User: Which surface does this minibinder cover? Its target is an ead/Ea22-like family protein from Cronobacter sakazakii.

Target: MNTAKLKVVPRHSVDGYGRQDISYNDPEGEFVFYSDYEALKDALEAAHKRIAELEARERHNERQRVIDGLAAAGEPWEEIQEYMKAWDEARAAGINLETGGEA

Starting binder: SRRLVRWLEKIAKVLAEAASGESAEELLPIFVRERMEKLGFSEEEIESILRVAAYYLRKYMAEKEAREKKKKSQ

Structure prediction before any mutation:
């Protein structure tokens, strides 16, 4: 079983005469390179997007499994459609509440 | 009635098998309310029906979890 690895951004400091020298890989440093910041930001955004895509795919697959299960159990198609519509409406209301804040 | 209880058990079993536990707990009251409101049940009656439905859902989710644990141990 693999454990998740934490990714850290290298830190640096500026020292030397006239503050012209960079001391690379200083854990107490006050700076990061902008390119390393951009790389981390891009990786985080990509990870969030992939998580959202995987979650959307699982919700779609789950929806189909529920529909198939109801049909196999003998529920009429008209009733199944009404159940799925009620679910869609409840999720839309929950999404609206989430984005609009607590009312 | 026996017909209502059979329907609740059927829906709970389908949801327990087809959906995640979190989704099944969300879906069951939605599906039950949709049908019970169309059949004209009062809110008080629907709340009682939902408690019975929740019992069946917990039962079938527990049975599914037990089966999955047994398969892993083999």
């Amino acid at each position: 079983m693999n454990t998740a690895k934490l990714k850290v951004v290298p830190r640096h400091s500026v020292d030397g005469y006239g503050r012209q020298d960079i001391s690379y890989n200083d854990p107490e440093g006050e700076f990061v390179f902008y390119s390393d910041y951009e790389a981390l930001k891009d990786a985080l955004e990509a990870a969030h997007k992939r998580i959202a895509e995987l979650e959307a795919r699982e919700r779609h697959n789950e929806r189909q499994r529920v529909i198939d299960g109801l049909a196999a159990a003998g529920e009429p198609w008209e009733e199944i459609q009404e159940y799925m519509k009620a679910w869609d409406e409840a999720r839309a209301a929950g999404i609206n509440l989430e984005t609009g804040g607590e009312a | 009635s026996r017909r209502l209880v059979r329907w609740l058990e059927k829906i709970a079993k389908v949801l327990a098998e087809a959906a995640s536990g979190e989704s099944a707990e969300e879906l069951l009251p939605i599906f039950v309310r949709e049908r019970m409101e169309k059949l004209g049940f009062s809110e008080e009656e629907i709340e009682s029906i939902l408690r019975v439905a929740a019992y069946y859902l917990r039962k079938y989710m527990a049975e599914k979890e037990a089966r999955e644990k047994k398969k892993k141990s083999q």

Expert: Two binder helices and their connecting loop cover a mostly helical patch, where the target's V66, L70, Y83, M84 and W87 offer nonpolar surface and E62, E75, E79 and E82 add negative charge. All structures and outcomes here are model predictions, untested by experiment.

Residues we discuss up to position 38 are the binder's, and those from 59 onward are the target's. Each variant is compared with its parent, the best design so far.

User: I11 on the first helix touches E75, and I30 on the second lies against A86, W87 and A90. Predict how I11R with I30A affects complex formation.

Expert: It is predicted to be strongly disfavoured, and no reliable bound structure emerges. Alanine probably covers too little of the nonpolar patch, though the arginine may also contribute.

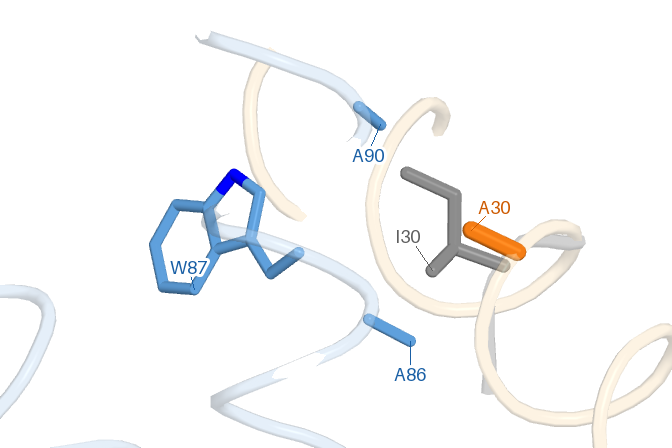
I30A on the parent's pose near A86, W87 and A90, with the old side chain gray, the new one orange and target residues blue. Only one of the repeated predictions is pictured each time, with dashes for its possible hydrogen bonds; the text goes by what most predictions agree on, which may be fewer bonds.

User: V14 rests against G69 and L70, while E26 grazes W87 and R91. Would dropping V14F with E26D mean missing a better predicted binder?

Expert: No, predicted binding declines sharply, with no dependable placement. Valine may fit this stretch of target helix more closely than phenylalanine can, but neither substitution is isolated.

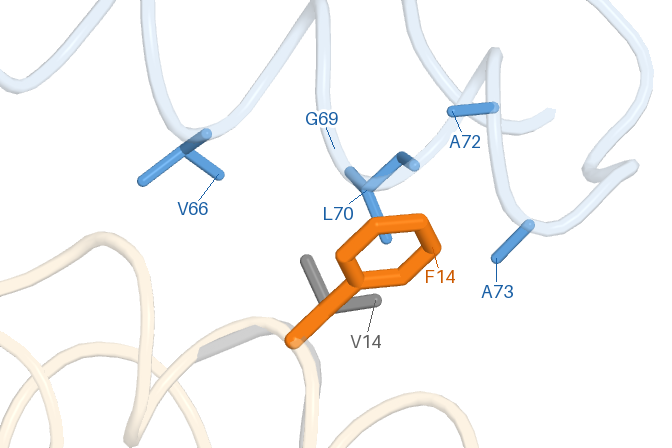
V14F on the parent's pose, with V66, G69, L70, A72 and A73.

User: A18 touches R65 and V66, with a backbone hydrogen bond to R65, and R35 forms a salt bridge with E79. Is A18I with R35F predicted to bind more tightly or more loosely?

Expert: Far more loosely in the model, which cannot settle on a complex. Phenylalanine cannot pair with an acid, so losing R35 is a plausible cause.

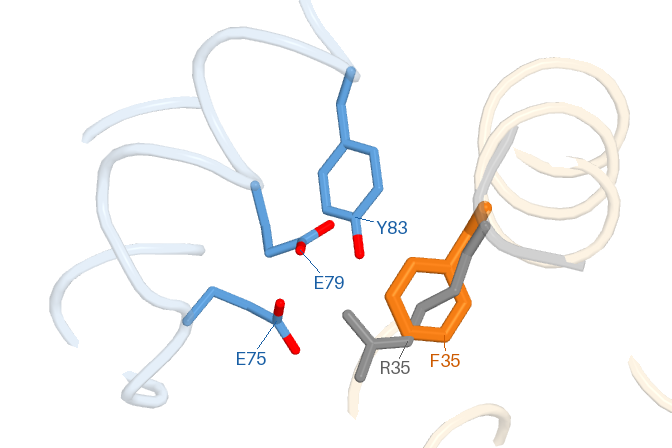
R35F on the parent's pose, with E75, E79 and Y83.

User: Beside A18, the loop residue A19 touches E62. Claim: A18W with A19F is a better predicted binder. Agree?

Expert: Disagree; it is predicted to bind much worse, and its position is uncertain. Phenylalanine may crowd the loop against E62, although the pair could be responsible jointly.

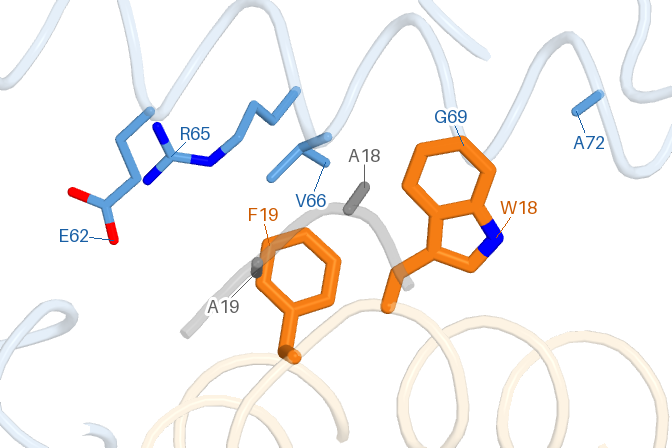
A18W and A19F, with E62, R65, V66, G69 and A72.

User: Take those alanines again, against R65, V66 and E62. Is A18S with A19G expected to bind more tightly than the parent?

Expert: No, predicted binding is much weaker. S18 keeps alanine's contacts and adds a hydrogen bond to the R65 backbone, but G19 hardly reaches E62. Glycine may cost both a useful methyl group and loop rigidity.

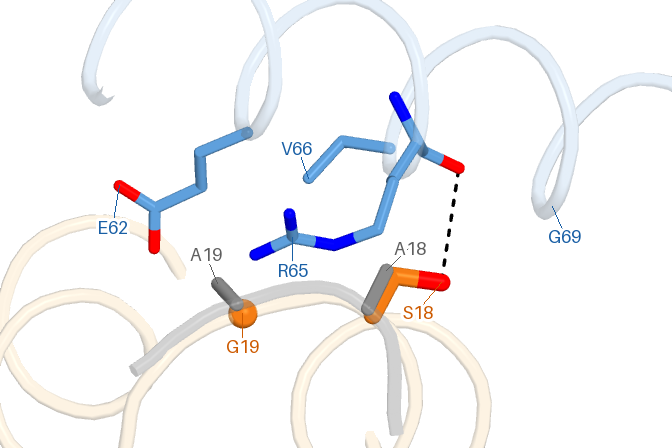
A18S and A19G, with E62, R65, V66 and G69.

User: K10 touches A73 and pairs with E75, while R35 pairs with E79. What do you predict for complex formation with K10H and R35I?

Expert: It should be strongly disfavoured; the model finds no convincing arrangement. Isoleucine is neutral and histidine mostly so, which probably leaves this acidic edge short of positive partners.

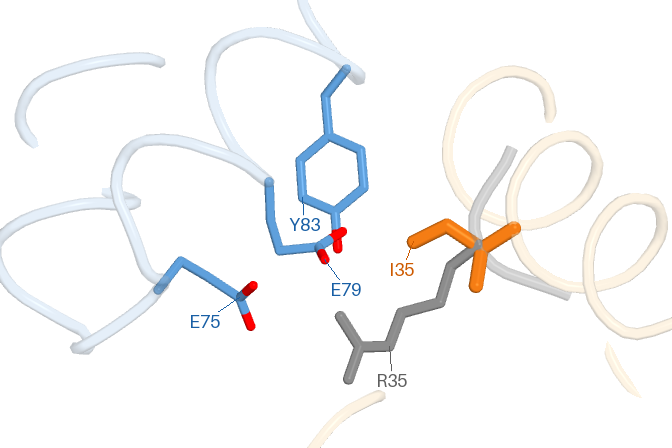
R35I on the parent's pose, with E75, E79 and Y83.

User: I'm tempted to drop A18D with K38R. A18 sits by R65 and V66, and K38 makes a salt bridge with E82. Would I miss a predicted improvement?

Expert: No, computed binding is about the same, so the parent stays. D18 preserves alanine's contacts, and R38 pairs with E79 while still touching E82. Retaining the backbone bond and the positive charge may explain the tolerance.

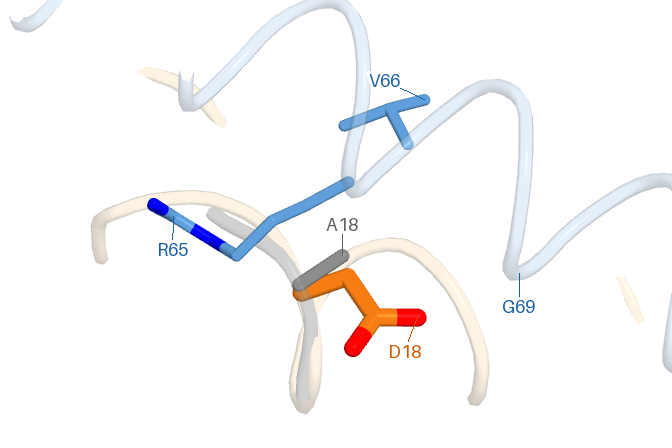
A18D, with R65, V66 and G69.

User: Now K38R comes with I30K, replacing the isoleucine over A86, W87 and A90. Is the prediction tighter or looser?

Expert: Looser, by prediction. R38 again pairs with E79, but K30 touches only A90. Since K38R was tolerated in the previous variant, lysine on this nonpolar patch is the likelier problem.

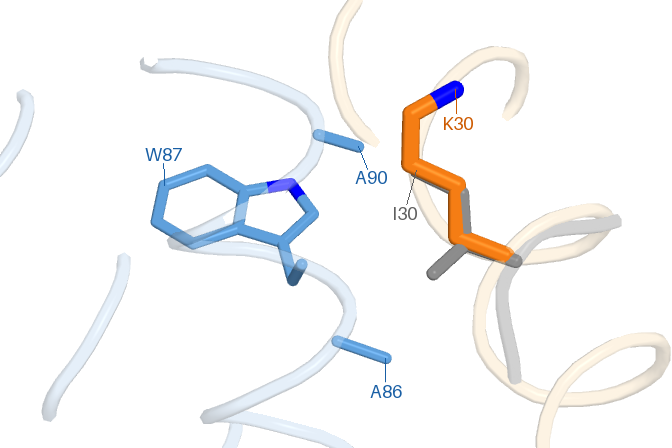
I30K, with A86, W87 and A90.

User: At the start of the second helix, G21 has no consistent target contact and S23 hydrogen-bonds to E62. Claim: G21P with S23T improves predicted binding.

Expert: Agree, it is predicted to bind better and becomes the parent. T23 keeps the hydrogen bond and nestles against E62 and W87, while E26 gains a hydrogen bond to W87. Threonine's extra methyl may improve the fit. P21 makes no lasting contact but could stiffen the helix start, so either may help.

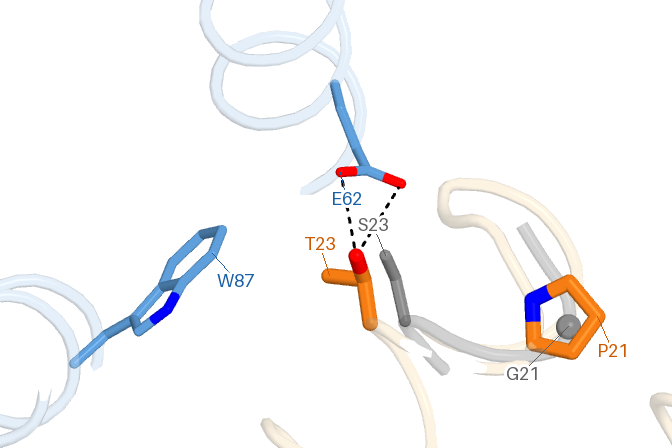
S23T and G21P, with E62 and W87.

User: In this parent, L27 lies against V66 and W87, and R35 pairs with E75 and hydrogen-bonds to Y83. Does L27H with R35N bind more tightly in the model?

Expert: No, modelled binding is far weaker, without a trustworthy bound structure. Histidine may be too polar for its neighbours, and asparagine lacks arginine's reach and charge.

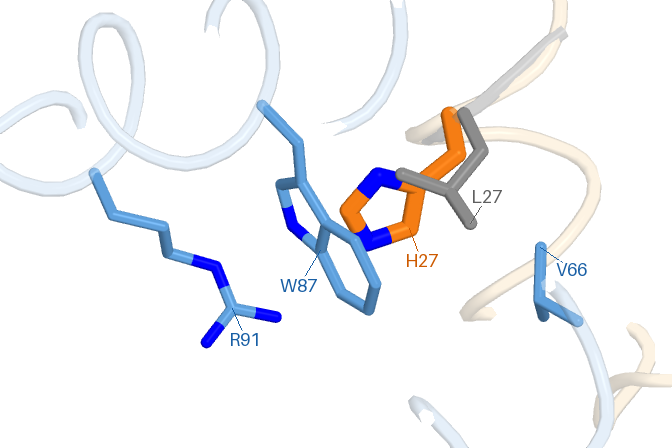
L27H on the parent's pose, with V66, W87 and R91.

User: E26 hydrogen-bonds to W87 and touches L97, while K38 pairs with E79 and E82. Predict complex formation for E26K with K38E.

Expert: It is predicted to be disfavoured. K26 only brushes N96 and L97, and E38 sits near the similarly charged E79. Exchanging salt bridges for repulsion probably hurts, as may the lost bond to W87.

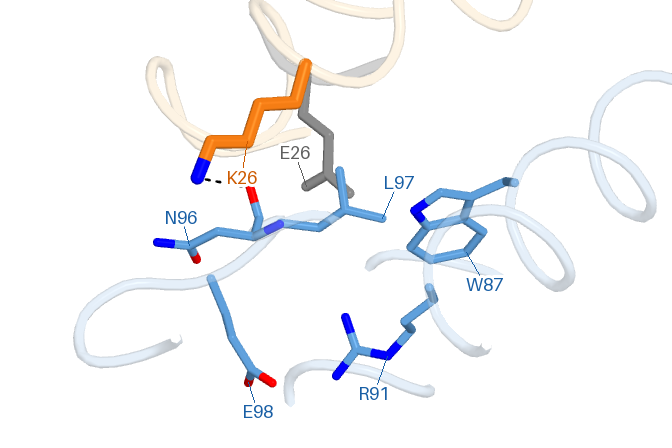
E26K, with W87, R91, N96, L97 and E98.

User: F31 lies among V66, Y83 and M84, and E26 bonds to W87. If I drop E26D with F31A, do I lose a better predicted binder?

Expert: No, expected binding falls steeply. D26 scarcely meets W87, and A31 retains only Y83. Removing the ring probably leaves a hollow in the middle of the interface.

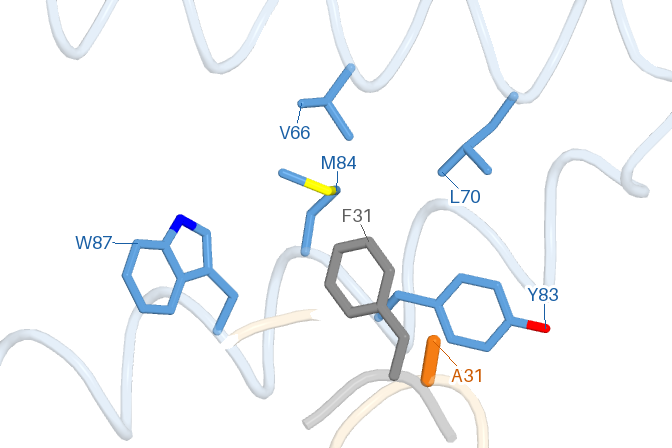
F31A, with V66, L70, Y83, M84 and W87.

User: A18L with F31K changes the alanine by R65 and V66 and that same central ring. Tighter or looser, as computed?

Expert: Much looser in the prediction, with no well-defined complex. Burying lysine's charge among nonpolar residues is the likely cost, though leucine's effect is not separated out.

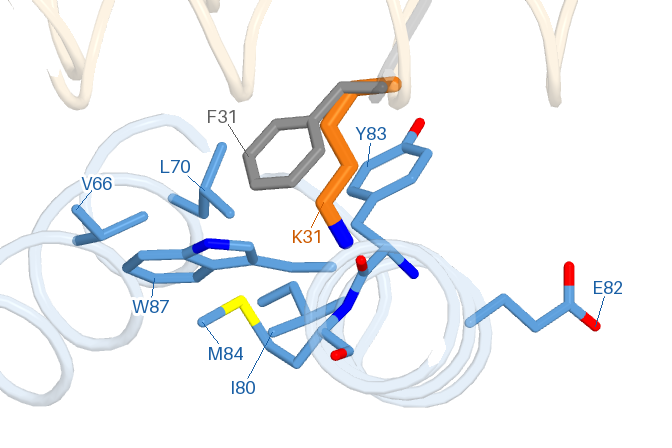
F31K on the parent's pose, with V66, L70, I80, E82, Y83, M84 and W87.

User: P21 has no regular target partner, and L27 touches V66 and W87. Claim: P21A with L27F is predicted to beat the parent.

Expert: Disagree; predicted binding is about equal, and the parent stays. A21 also stays clear of the target. F27 gives up V66 but meets W87, A90 and R91, perhaps an even trade.

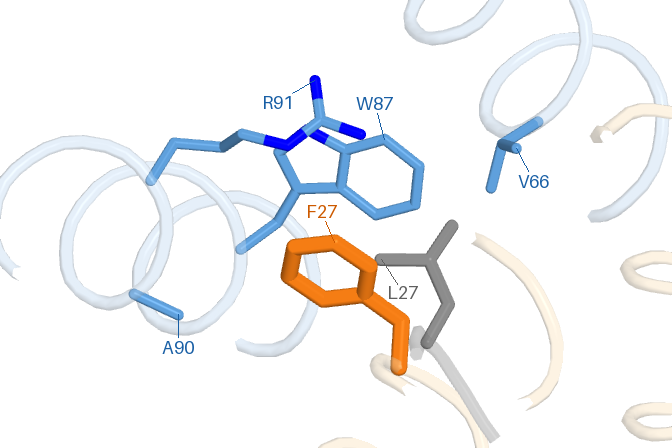
L27F, with V66, W87, A90 and R91.

User: V14 meets G69 and L70, and A19 meets E62. Is tighter binding predicted for V14A with A19W?

Expert: No, it is predicted to be far weaker, and the binder cannot be placed reliably. Alanine may underfill position 14, while tryptophan may overfill position 19.

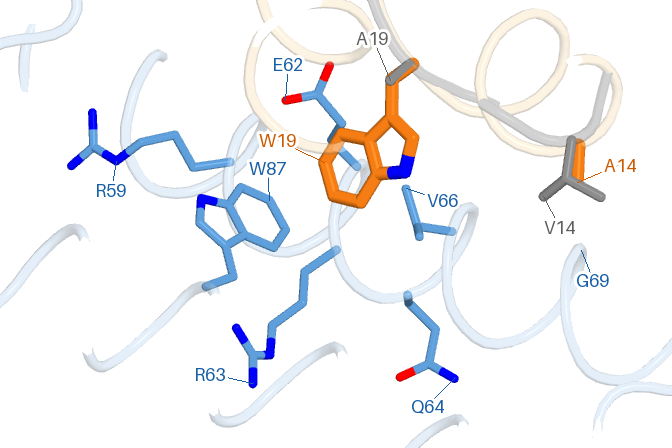
V14A and A19W on the parent's pose, with R59, E62, R63, Q64, V66, G69 and W87.

User: E26 contacts W87 and L97, and I30 covers A86 and W87. How should E26Q with I30S affect complex formation?

Expert: The model disfavours it. Q26 hydrogen-bonds to R91 instead, and S30 only skims A86 and A90. Lost nonpolar coverage would fit the results with alanine and lysine at position 30.

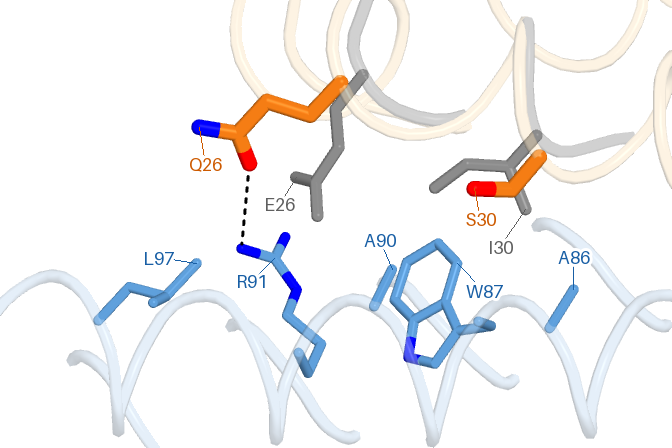
I30S and E26Q, with A86, W87, A90, R91 and L97.

User: I'm tempted to skip A18W with L27M, which alters contacts with R65 and V66, and with V66 and W87, respectively. Would I miss a predicted gain?

Expert: Yes, it is predicted to bind better and becomes the parent. W18 keeps the backbone bond and contact with R65 but leaves V66, while M27 retains leucine's partners. The contacts do not explain the gain or show which substitution supplies it. Tryptophan's tolerance here does point toward A19F as the trouble in their earlier pairing.

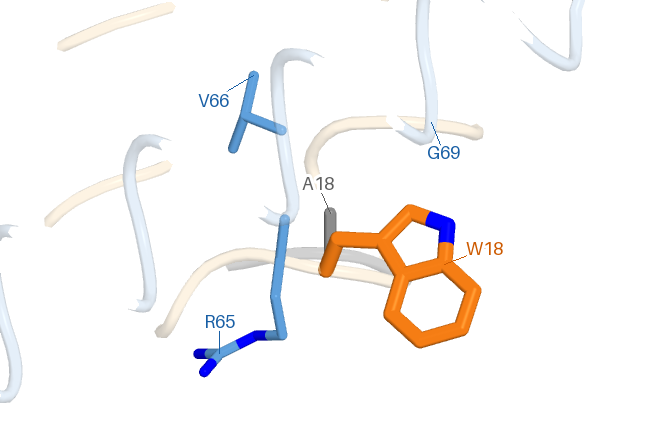
A18W, with R65, V66 and G69.

User: P29 on the second helix has no stable target contact, while R35 engages E75 and Y83. Is P29D with R35H expected to be tighter or looser?

Expert: Much looser, the model predicts. Neither new residue holds a target contact, and W7 loses its hydrogen bond to E75. Histidine is probably too short and too weakly charged to replace arginine.

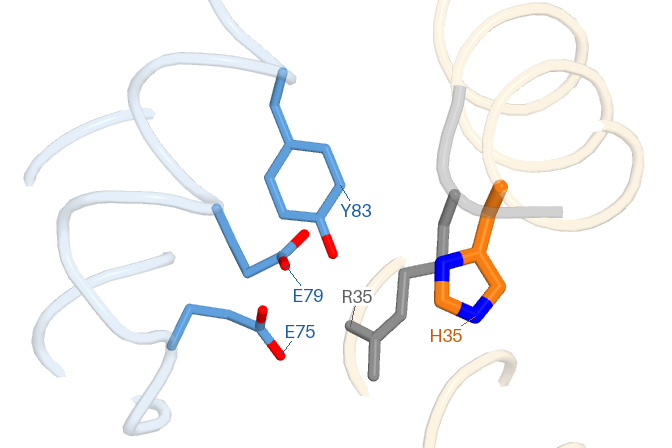
R35H, with E75, E79 and Y83.

User: K10 touches A73 and pairs with E75; T23 bonds to E62 and touches W87. Claim: K10W with T23S gives better predicted binding.

Expert: Disagree; predicted binding is far worse, with no credible placement. Serine held its hydrogen bond in the starting design, so losing lysine's salt bridge seems the larger cost, though threonine's methyl may matter too.

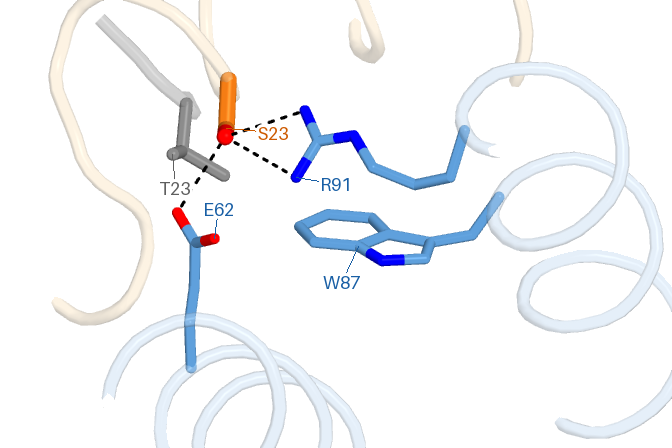
T23S, with E62, W87 and R91.

User: Which design comes out best overall?

Expert: The one carrying A18W, G21P, S23T and L27M, which has a confidently modelled interface and better predicted binding than the start.

Final binder: SRRLVRWLEKIAKVLAEWASPETAEEMLPIFVRERMEKLGFSEEEIESILRVAAYYLRKYMAEKEAREKKKKSQ

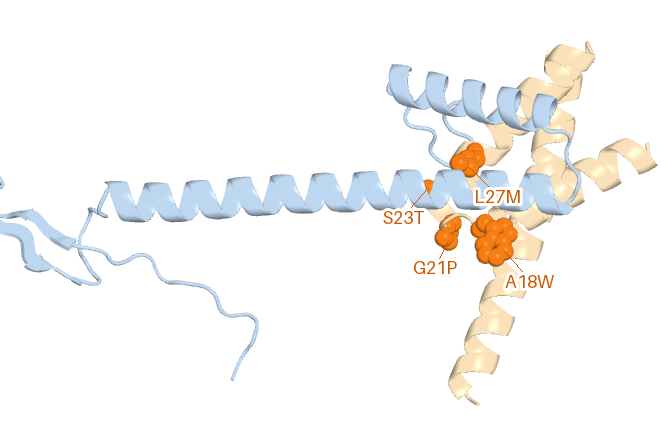
The final complex, with the target pale blue, the binder pale orange and side chains that differ from the start as orange spheres.

User: What does this target want from a binder?

Expert: Substitutions came in pairs, so individual preferences are inferred. The predictions favor a nonpolar centre: F31 against V66, Y83 and M84, I30 over A86 and W87, a sizeable hydrophobic residue such as methionine at 27, and valine at 14 against G69 and L70. W7 and L15 also contact the target but were never varied.

Along the acidic edge of E75, E79 and E82, they favor long, positive side chains at 10, 35 and 38. Near E62, they favor alanine at 19 and threonine at 23. Position 18, which hydrogen-bonds through its backbone, accepts residues as different as aspartate and tryptophan.

They argue against shrinking or charging the nonpolar centre, neutralising K10 or R35, placing an acid at 38, and putting glycine or a bulky ring at 19.